Scientist: The target is a BolA-like protein from Panagrolaimidae: MTTQQTIKEKLELNLDTDIVQVHDLSDGCGDKYDIVVAAARFKDMNTLARHRLIHSILKQELKFAHAVTLHTFSIEEYEKAVEFQIPKKKVLESLEDPKSA

The starting design is an 80-residue minibinder: SARMFQRKIKRELAPLLREHDVTYHRIEAFERGKKVVIIVDVFSKRLRKSKLETLIWPKDVNQDEMIDFLKIIIRNFVSQ

Computed backbone of the complex, before any changes:
């Protein structure tokens, strides 16, 4: 079982979600990951708390990873992001940052 | 400002990096839209390995808590 698959399964189990995407950016070497996870548990959790929880779940896997980026969502946040991304990709950029910083 | 936050990260991490004989290639903080992007790219001389961590967080995050989290990431990395 690959490290990518291990990360996915651990997050799904520990966060009670099936919305986990693990992108291996290292050409299969397992060193560089971009991780997207959405969970109901993240509602009312700030970004720091979400990341601390994920790092505690994945302590061994992230210890050895060369590069890691985490994108975390509540279910509501994820549904909004997916809605704008899938039907009309050209609108995606404006949703995250409509025009004012 | 993001430049001030970047300096704070460098200052606050310096003792931990020295303790573990770790150098850095990049420690940067900048704003992108409603987010702040933190890039920490360090090299452990003992492990002969690099670690690149990118954090994309809301601008209103508590800076001290973010720095404490960066320390946790670095400690986990050097515990190999």
């Amino acid at each position: 079982m690959t490290t990518q698959q291990t990360i996915k399964e651990k997050l799904e189990l520990n966060l009670d979600t099936d919305i986990v995407q693990v992108h291996d950016l290292s050409d299969g070497c397992g060193d560089k990951y971009d991780i997207v996870v959405a969970a109901a548990r993240f509602k009312d959790m700030n970004t720091l708390a979400r990341h601390r929880l994920i790092h505690s779940i994945l302590k061994q896997e992230l210890k050895f990873a060369h590069a890691v980026t985490l994108h975390t969502f509540s279910i509501e946040e994820y549904e909004k992001a997916v809605e704008f991304q899938i039907p009309k990709k050209k609108v995606l950029e404006s949703l995250e940052d409509p025009k004012s910083a | 400002s993001a430049r001030m936050f970047q300096r704070k990260i460098k200052r606050e991490l310096a003792p931990l990096l020295r303790e573990h004989d770790v150098t850095y290639h990049r420690i940067e903080a900048f704003e992108r839209g409603k987010k702040v992007v933190i890039i920490v790219d360090v090299f452990s001389k003992r492990l002969r390995k690099s670690k690149l961590e990118t954090l994309i967080w809301p601008k209103d995050v508590n800076q001290d808590e973010m720095i404490d989290f960066l320390k946790i990431i670095i400690r986990n990395f050097v515990s190999q």

How does it sit on the target?

Colleague: It has no reliably predicted placement. All structures and outcomes here are computed, with none tested experimentally.

Scientist: The opening round is Trp57→Leu, in the binder's third strand, where tryptophan's contacts are uncertain. What is the consequence for binding?

Colleague: Greatly enhanced predicted binding, so this becomes the working design. Leu57 rests against target Thr47. The smaller side chain may fit where the bulky ring could not.

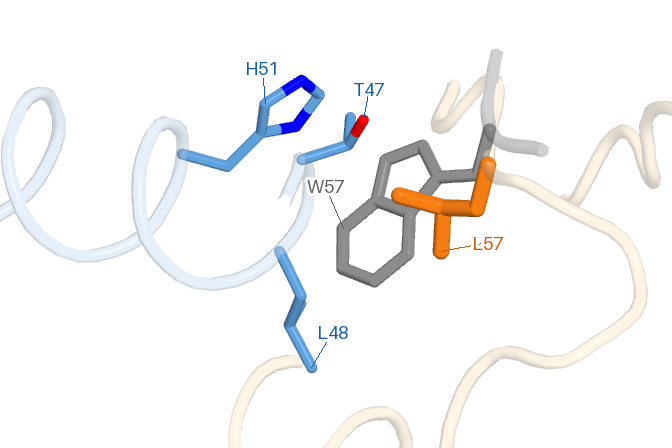
Trp57→Leu, with the old side chain gray, the new one orange, and target Thr47, Leu48 and His51 blue. Dashes in these pictures mark polar contacts in a single prediction; the text counts only contacts that most of the models share.

Scientist: Met66, in the binder's second helix, grazes target Leu48. Is Met66→Val a downgrade?

Colleague: No, a predicted upgrade, and it is kept. Valine also just grazes Leu48, so the contacts don't explain the gain.

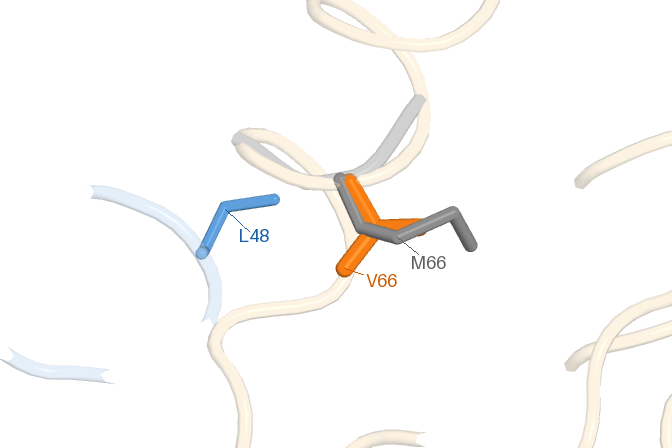
Met66→Val beside target Leu48, with the old binder laid onto the new pose.

Scientist: Phe69, on that helix, lies against target Leu48, His51, Arg52 and His55. Is Phe69→Gln an improvement?

Colleague: No, it is predicted to be a large step backward, and Phe69 stays. The binder loses its defined placement, probably because a flexible, polar amide cannot replace the ring's broad packing surface.

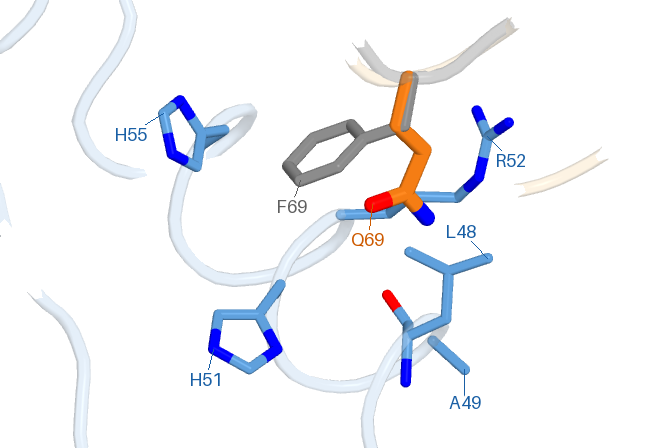
Phe69→Gln laid onto the earlier pose, with target Leu48, Ala49, His51, Arg52 and His55.

Scientist: Binder Glu53, in the third strand, hydrogen-bonds to target His55. Is binding preserved, improved or reduced after Glu53→Ile?

Colleague: Improved, in the prediction, and the swap carries forward. Ile53 has no stable target contact. Binder Ser50 gains a backbone hydrogen bond to target His66, while binder Leu52 and Thr54 lose their backbone bonds to target Val68, and Thr54 leaves target Thr69. Isoleucine favors strands and may help this one settle differently, but the contacts alone don't explain the gain.

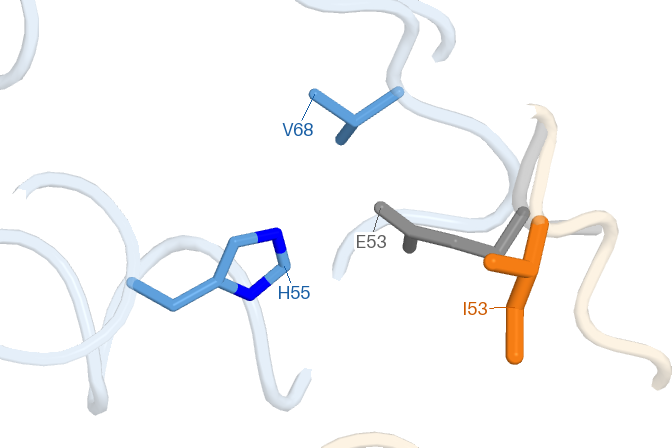
Glu53→Ile with target His55 and Val68.

Scientist: Could Phe69→Pro, removing the ring from target Leu48, His51, Arg52 and His55, cost the binder some grip?

Colleague: Yes, the modelled grip loosens sharply, and the swap is dropped. As with glutamine, no reliable placement remains. Losing the ring is the likely shared cause, and proline may also disrupt the helix.

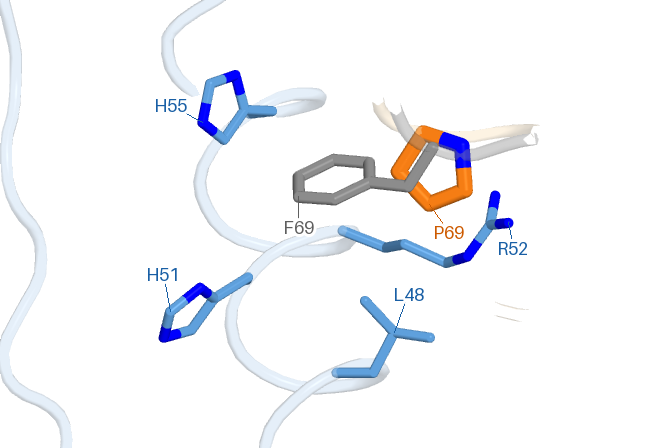
Phe69→Pro laid onto the earlier pose, with target Leu48, His51, Arg52 and His55.

Scientist: Lys34, in a binder loop, makes no lasting target contact. What does Lys34→Asp do to engagement?

Colleague: Essentially no change is expected, so Lys34 stays. Aspartate makes no lasting contact either, which probably explains why reversing the charge matters little.

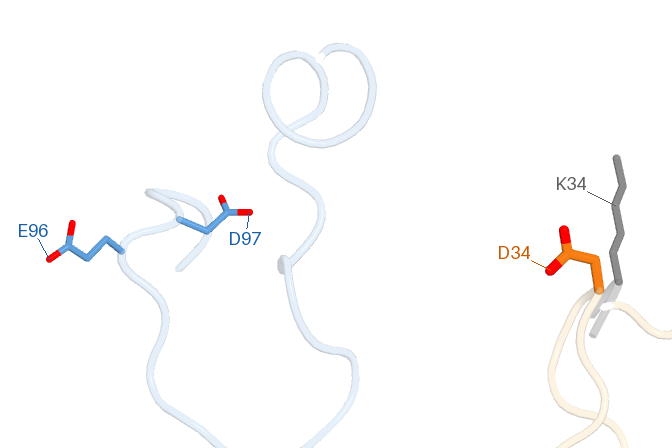
Lys34→Asp with target Glu96 and Asp97.

Scientist: Binder Leu57 now rests on target Thr47 and Leu48. How would you summarise Leu57→His?

Colleague: Greatly reduced predicted binding, so leucine remains. Histidine reaches both residues, but the binder shifts, and its Asp68 gains a salt bridge to target Arg52. Together with tryptophan's result, this suggests the spot prefers a compact aliphatic group to a ring.

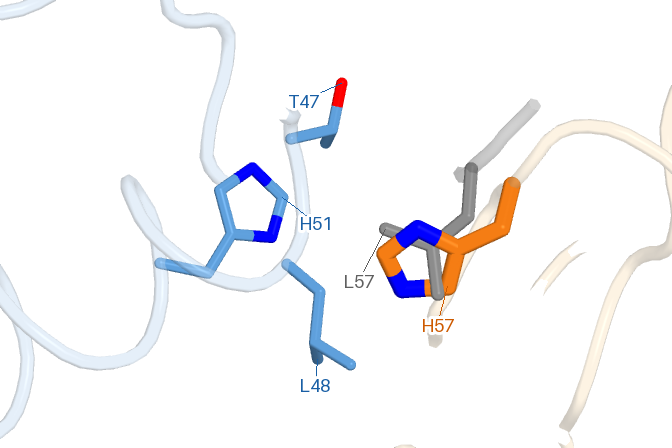
Leu57→His with target Thr47, Leu48 and His51.

Scientist: Ile72, in the binder's second helix, brushes target Arg52. Should Ile72→Asp count as a downgrade?

Colleague: No, a computed upgrade, and it joins the working design. Asp72 has no persistent target contact, though binder Thr54 again meets target Thr69. A negative charge near Arg52 may help, but no salt bridge is predicted.

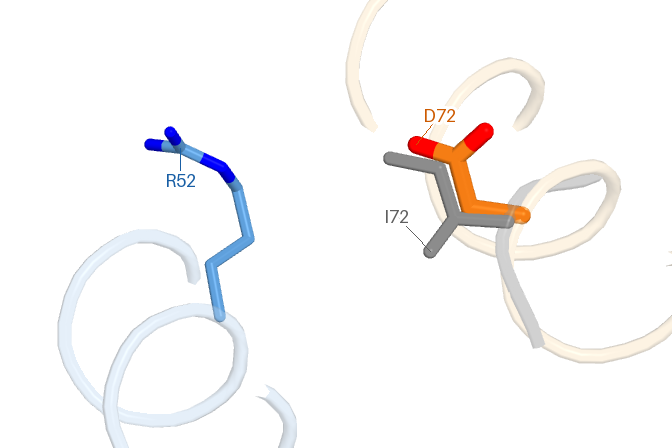
Ile72→Asp with target Arg52.

Scientist: Binder Leu55, in the third strand, lightly contacts target His51. Does Leu55→Ile improve binding?

Colleague: No, it is predicted to be on par, and Leu55 stays. The light contact persists, so branching probably matters little here.

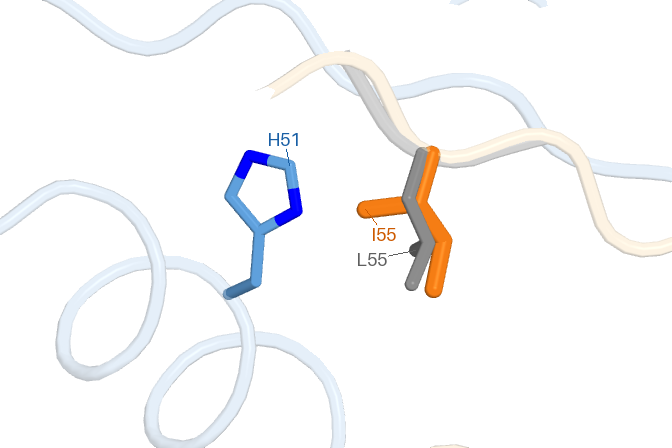
Leu55→Ile with target His51.

Scientist: Its neighbor Thr54 sits against target Thr69. Does Thr54→Trp preserve, improve or reduce binding?

Colleague: Predicted binding is preserved, and the swap is not adopted. Tryptophan meets target Thr69 and also Leu95, but that added contact apparently brings little.

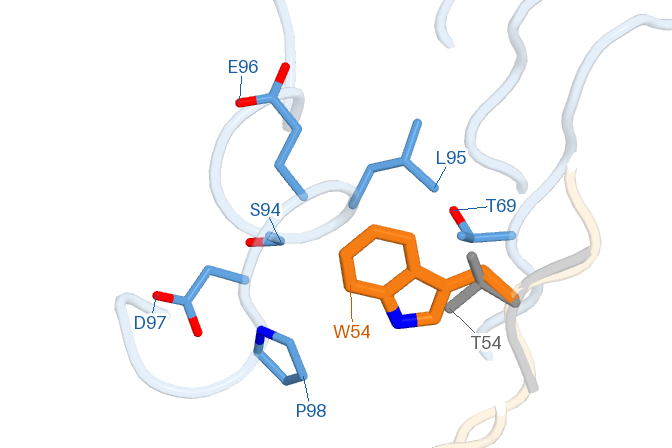
Thr54→Trp with target Thr69 and Ser94 through Pro98, the old binder laid onto the new pose.

Scientist: Lys51, on the same binder strand, hydrogen-bonds to the backbone of target Leu62 and Ala65. Could Lys51→Ser loosen the grip?

Colleague: Yes, the predicted grip loosens, so lysine is retained. Serine only skims target Ala65 and His66, and is probably too short to make lysine's bonds. Binder Leu52 regains its backbone bond to target Val68, apparently without compensating.

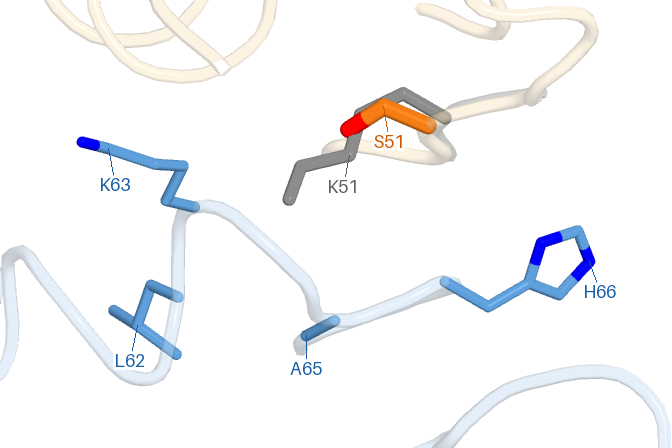
Lys51→Ser with target Leu62, Lys63, Ala65 and His66.

Scientist: Gln80, at the binder's tail, hydrogen-bonds to target Lys63's backbone and leans on Lys63 and Phe64. What do you predict for Gln80→Tyr?

Colleague: Probably no change in engagement, and Gln80 stays. Tyrosine only brushes Lys63, and binder Thr54 leaves target Thr69. New hydrogen bonds to Lys63 from binder Lys51 and Ser79 may offset those losses.

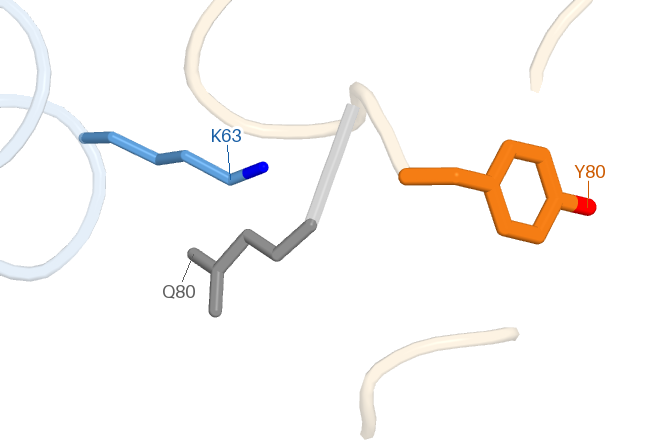
Gln80→Tyr with target Lys63, the old binder laid onto the new pose.

Scientist: Ile73, in the binder's second helix, presses against target His55. What follows from Ile73→Gln?

Colleague: Much weaker predicted binding, so the swap is discarded. Glutamine scarcely meets His55. Binder Lys51 loses its bond to target Leu62, and binder Asn76 loses its bond to target Lys59 and its packing against Lys63. Isoleucine's hydrophobic bulk may brace this whole region.

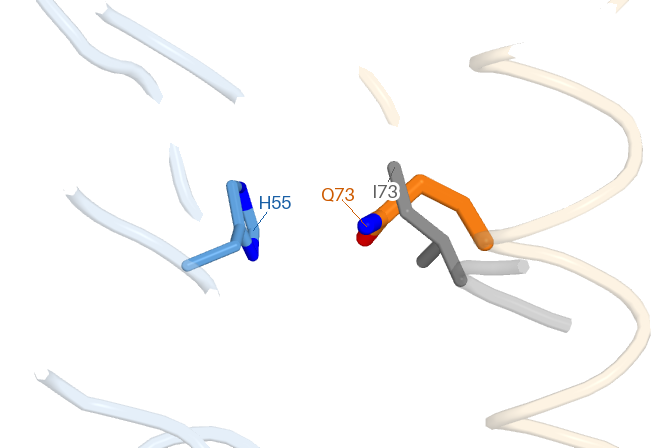
Ile73→Gln with target His55.

Scientist: Further along that helix, Phe77 just reaches target Lys63. Is Phe77→Val a downgrade?

Colleague: Yes, a predicted downgrade, and Phe77 stays. Valine keeps that faint contact, so the interface offers no clear explanation. Perhaps the ring supports the binder's own fold.

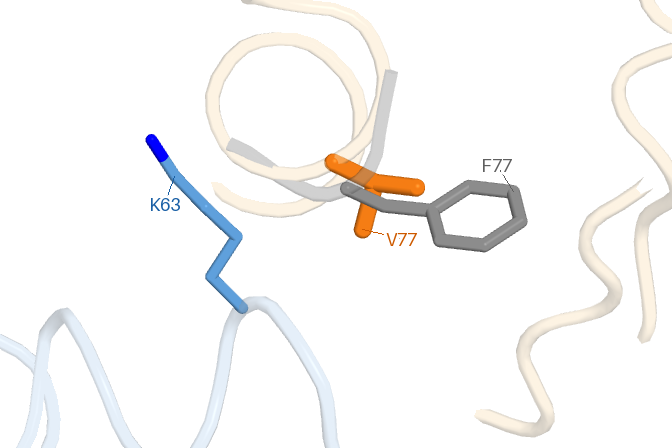
Phe77→Val with target Lys63.

Scientist: Binder Val66 grazes target Leu48. Is Val66→Ile an improvement on the working design?

Colleague: No, this round is modelled as on par, and valine remains. Isoleucine grazes Leu48 too, while binder Thr54 loses target Thr69. Both residues are beta-branched, which may suit this position better than methionine's long chain.

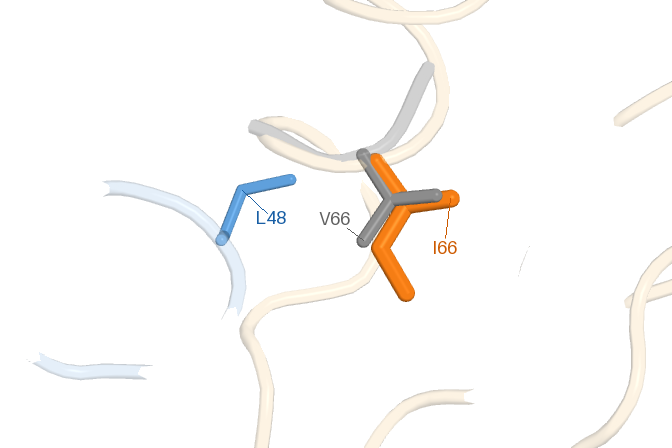
Val66→Ile with target Leu48.

Scientist: Ile56, in the binder's third strand, skims target Thr47, His51, Thr69 and His71. Is binding preserved after Ile56→Gln?

Colleague: Preserved, by prediction, and Ile56 stays. Glutamine skims only Thr47, and binder Thr54 comes off target Thr69, suggesting these contacts contribute little.

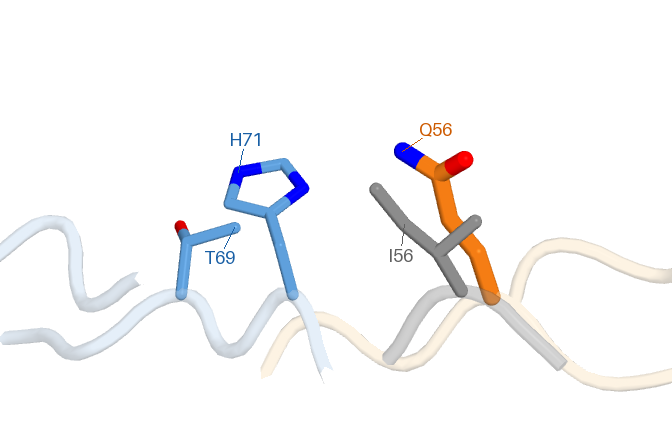
Ile56→Gln with target Thr69 and His71.

Scientist: Ala29, in the binder's first strand, has no regular target contact. What is expected of Ala29→Val?

Colleague: Probably no change in predicted engagement, and alanine is kept. Valine makes no contact either, and presumably lies too far away to matter.

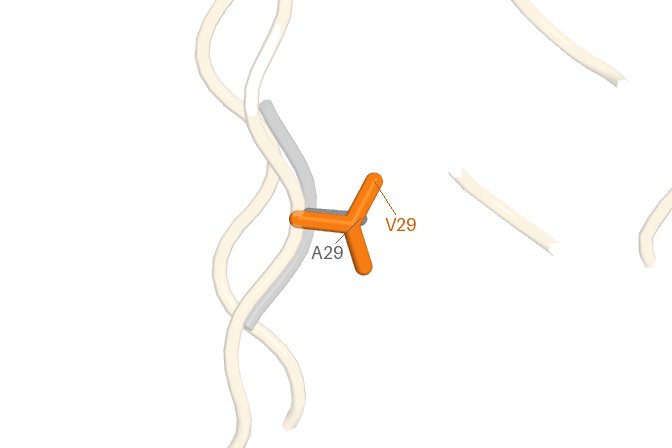
Ala29→Val, with no target residue close enough to draw.

Scientist: Which design comes out best overall?

Colleague: The one carrying Glu53→Ile/Trp57→Leu/Met66→Val/Ile72→Asp. It has a confidently modelled interface and is predicted to bind far better than the start: SARMFQRKIKRELAPLLREHDVTYHRIEAFERGKKVVIIVDVFSKRLRKSKLITLILPKDVNQDEVIDFLKDIIRNFVSQ

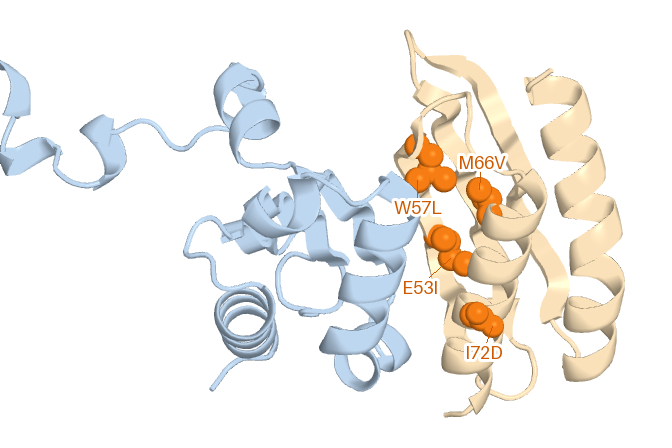
The final complex, with the target pale blue, the binder pale orange and side chains that differ from the start as orange spheres.

Scientist: What does this target want from a binder?

Colleague: The predictions favor hydrophobic packing along the target's helical surface from Thr47 to His55. The binder supplies it with an aromatic ring at 69 and aliphatic side chains at 57 and 73, here leucine and isoleucine.

Beside that patch, they favor hydrogen bonds. Binder Lys51 offers a long donor to the backbone of target Leu62 and Ala65. Binder Ser50 and Leu52 bond to target His66, Asn76 to target Lys59, and Ser79 to target Lys63, though no swap tests those positions.

The predictions also prefer binder Ile53, Asp72, Phe77 and valine or isoleucine at 66, for less certain reasons, while positions 29, 34, 54, 55, 56 and 80 tolerate the swaps tried. They argue against tryptophan or histidine at 57, glutamine at 69 or 73, proline at 69, and shortening Lys51 to serine.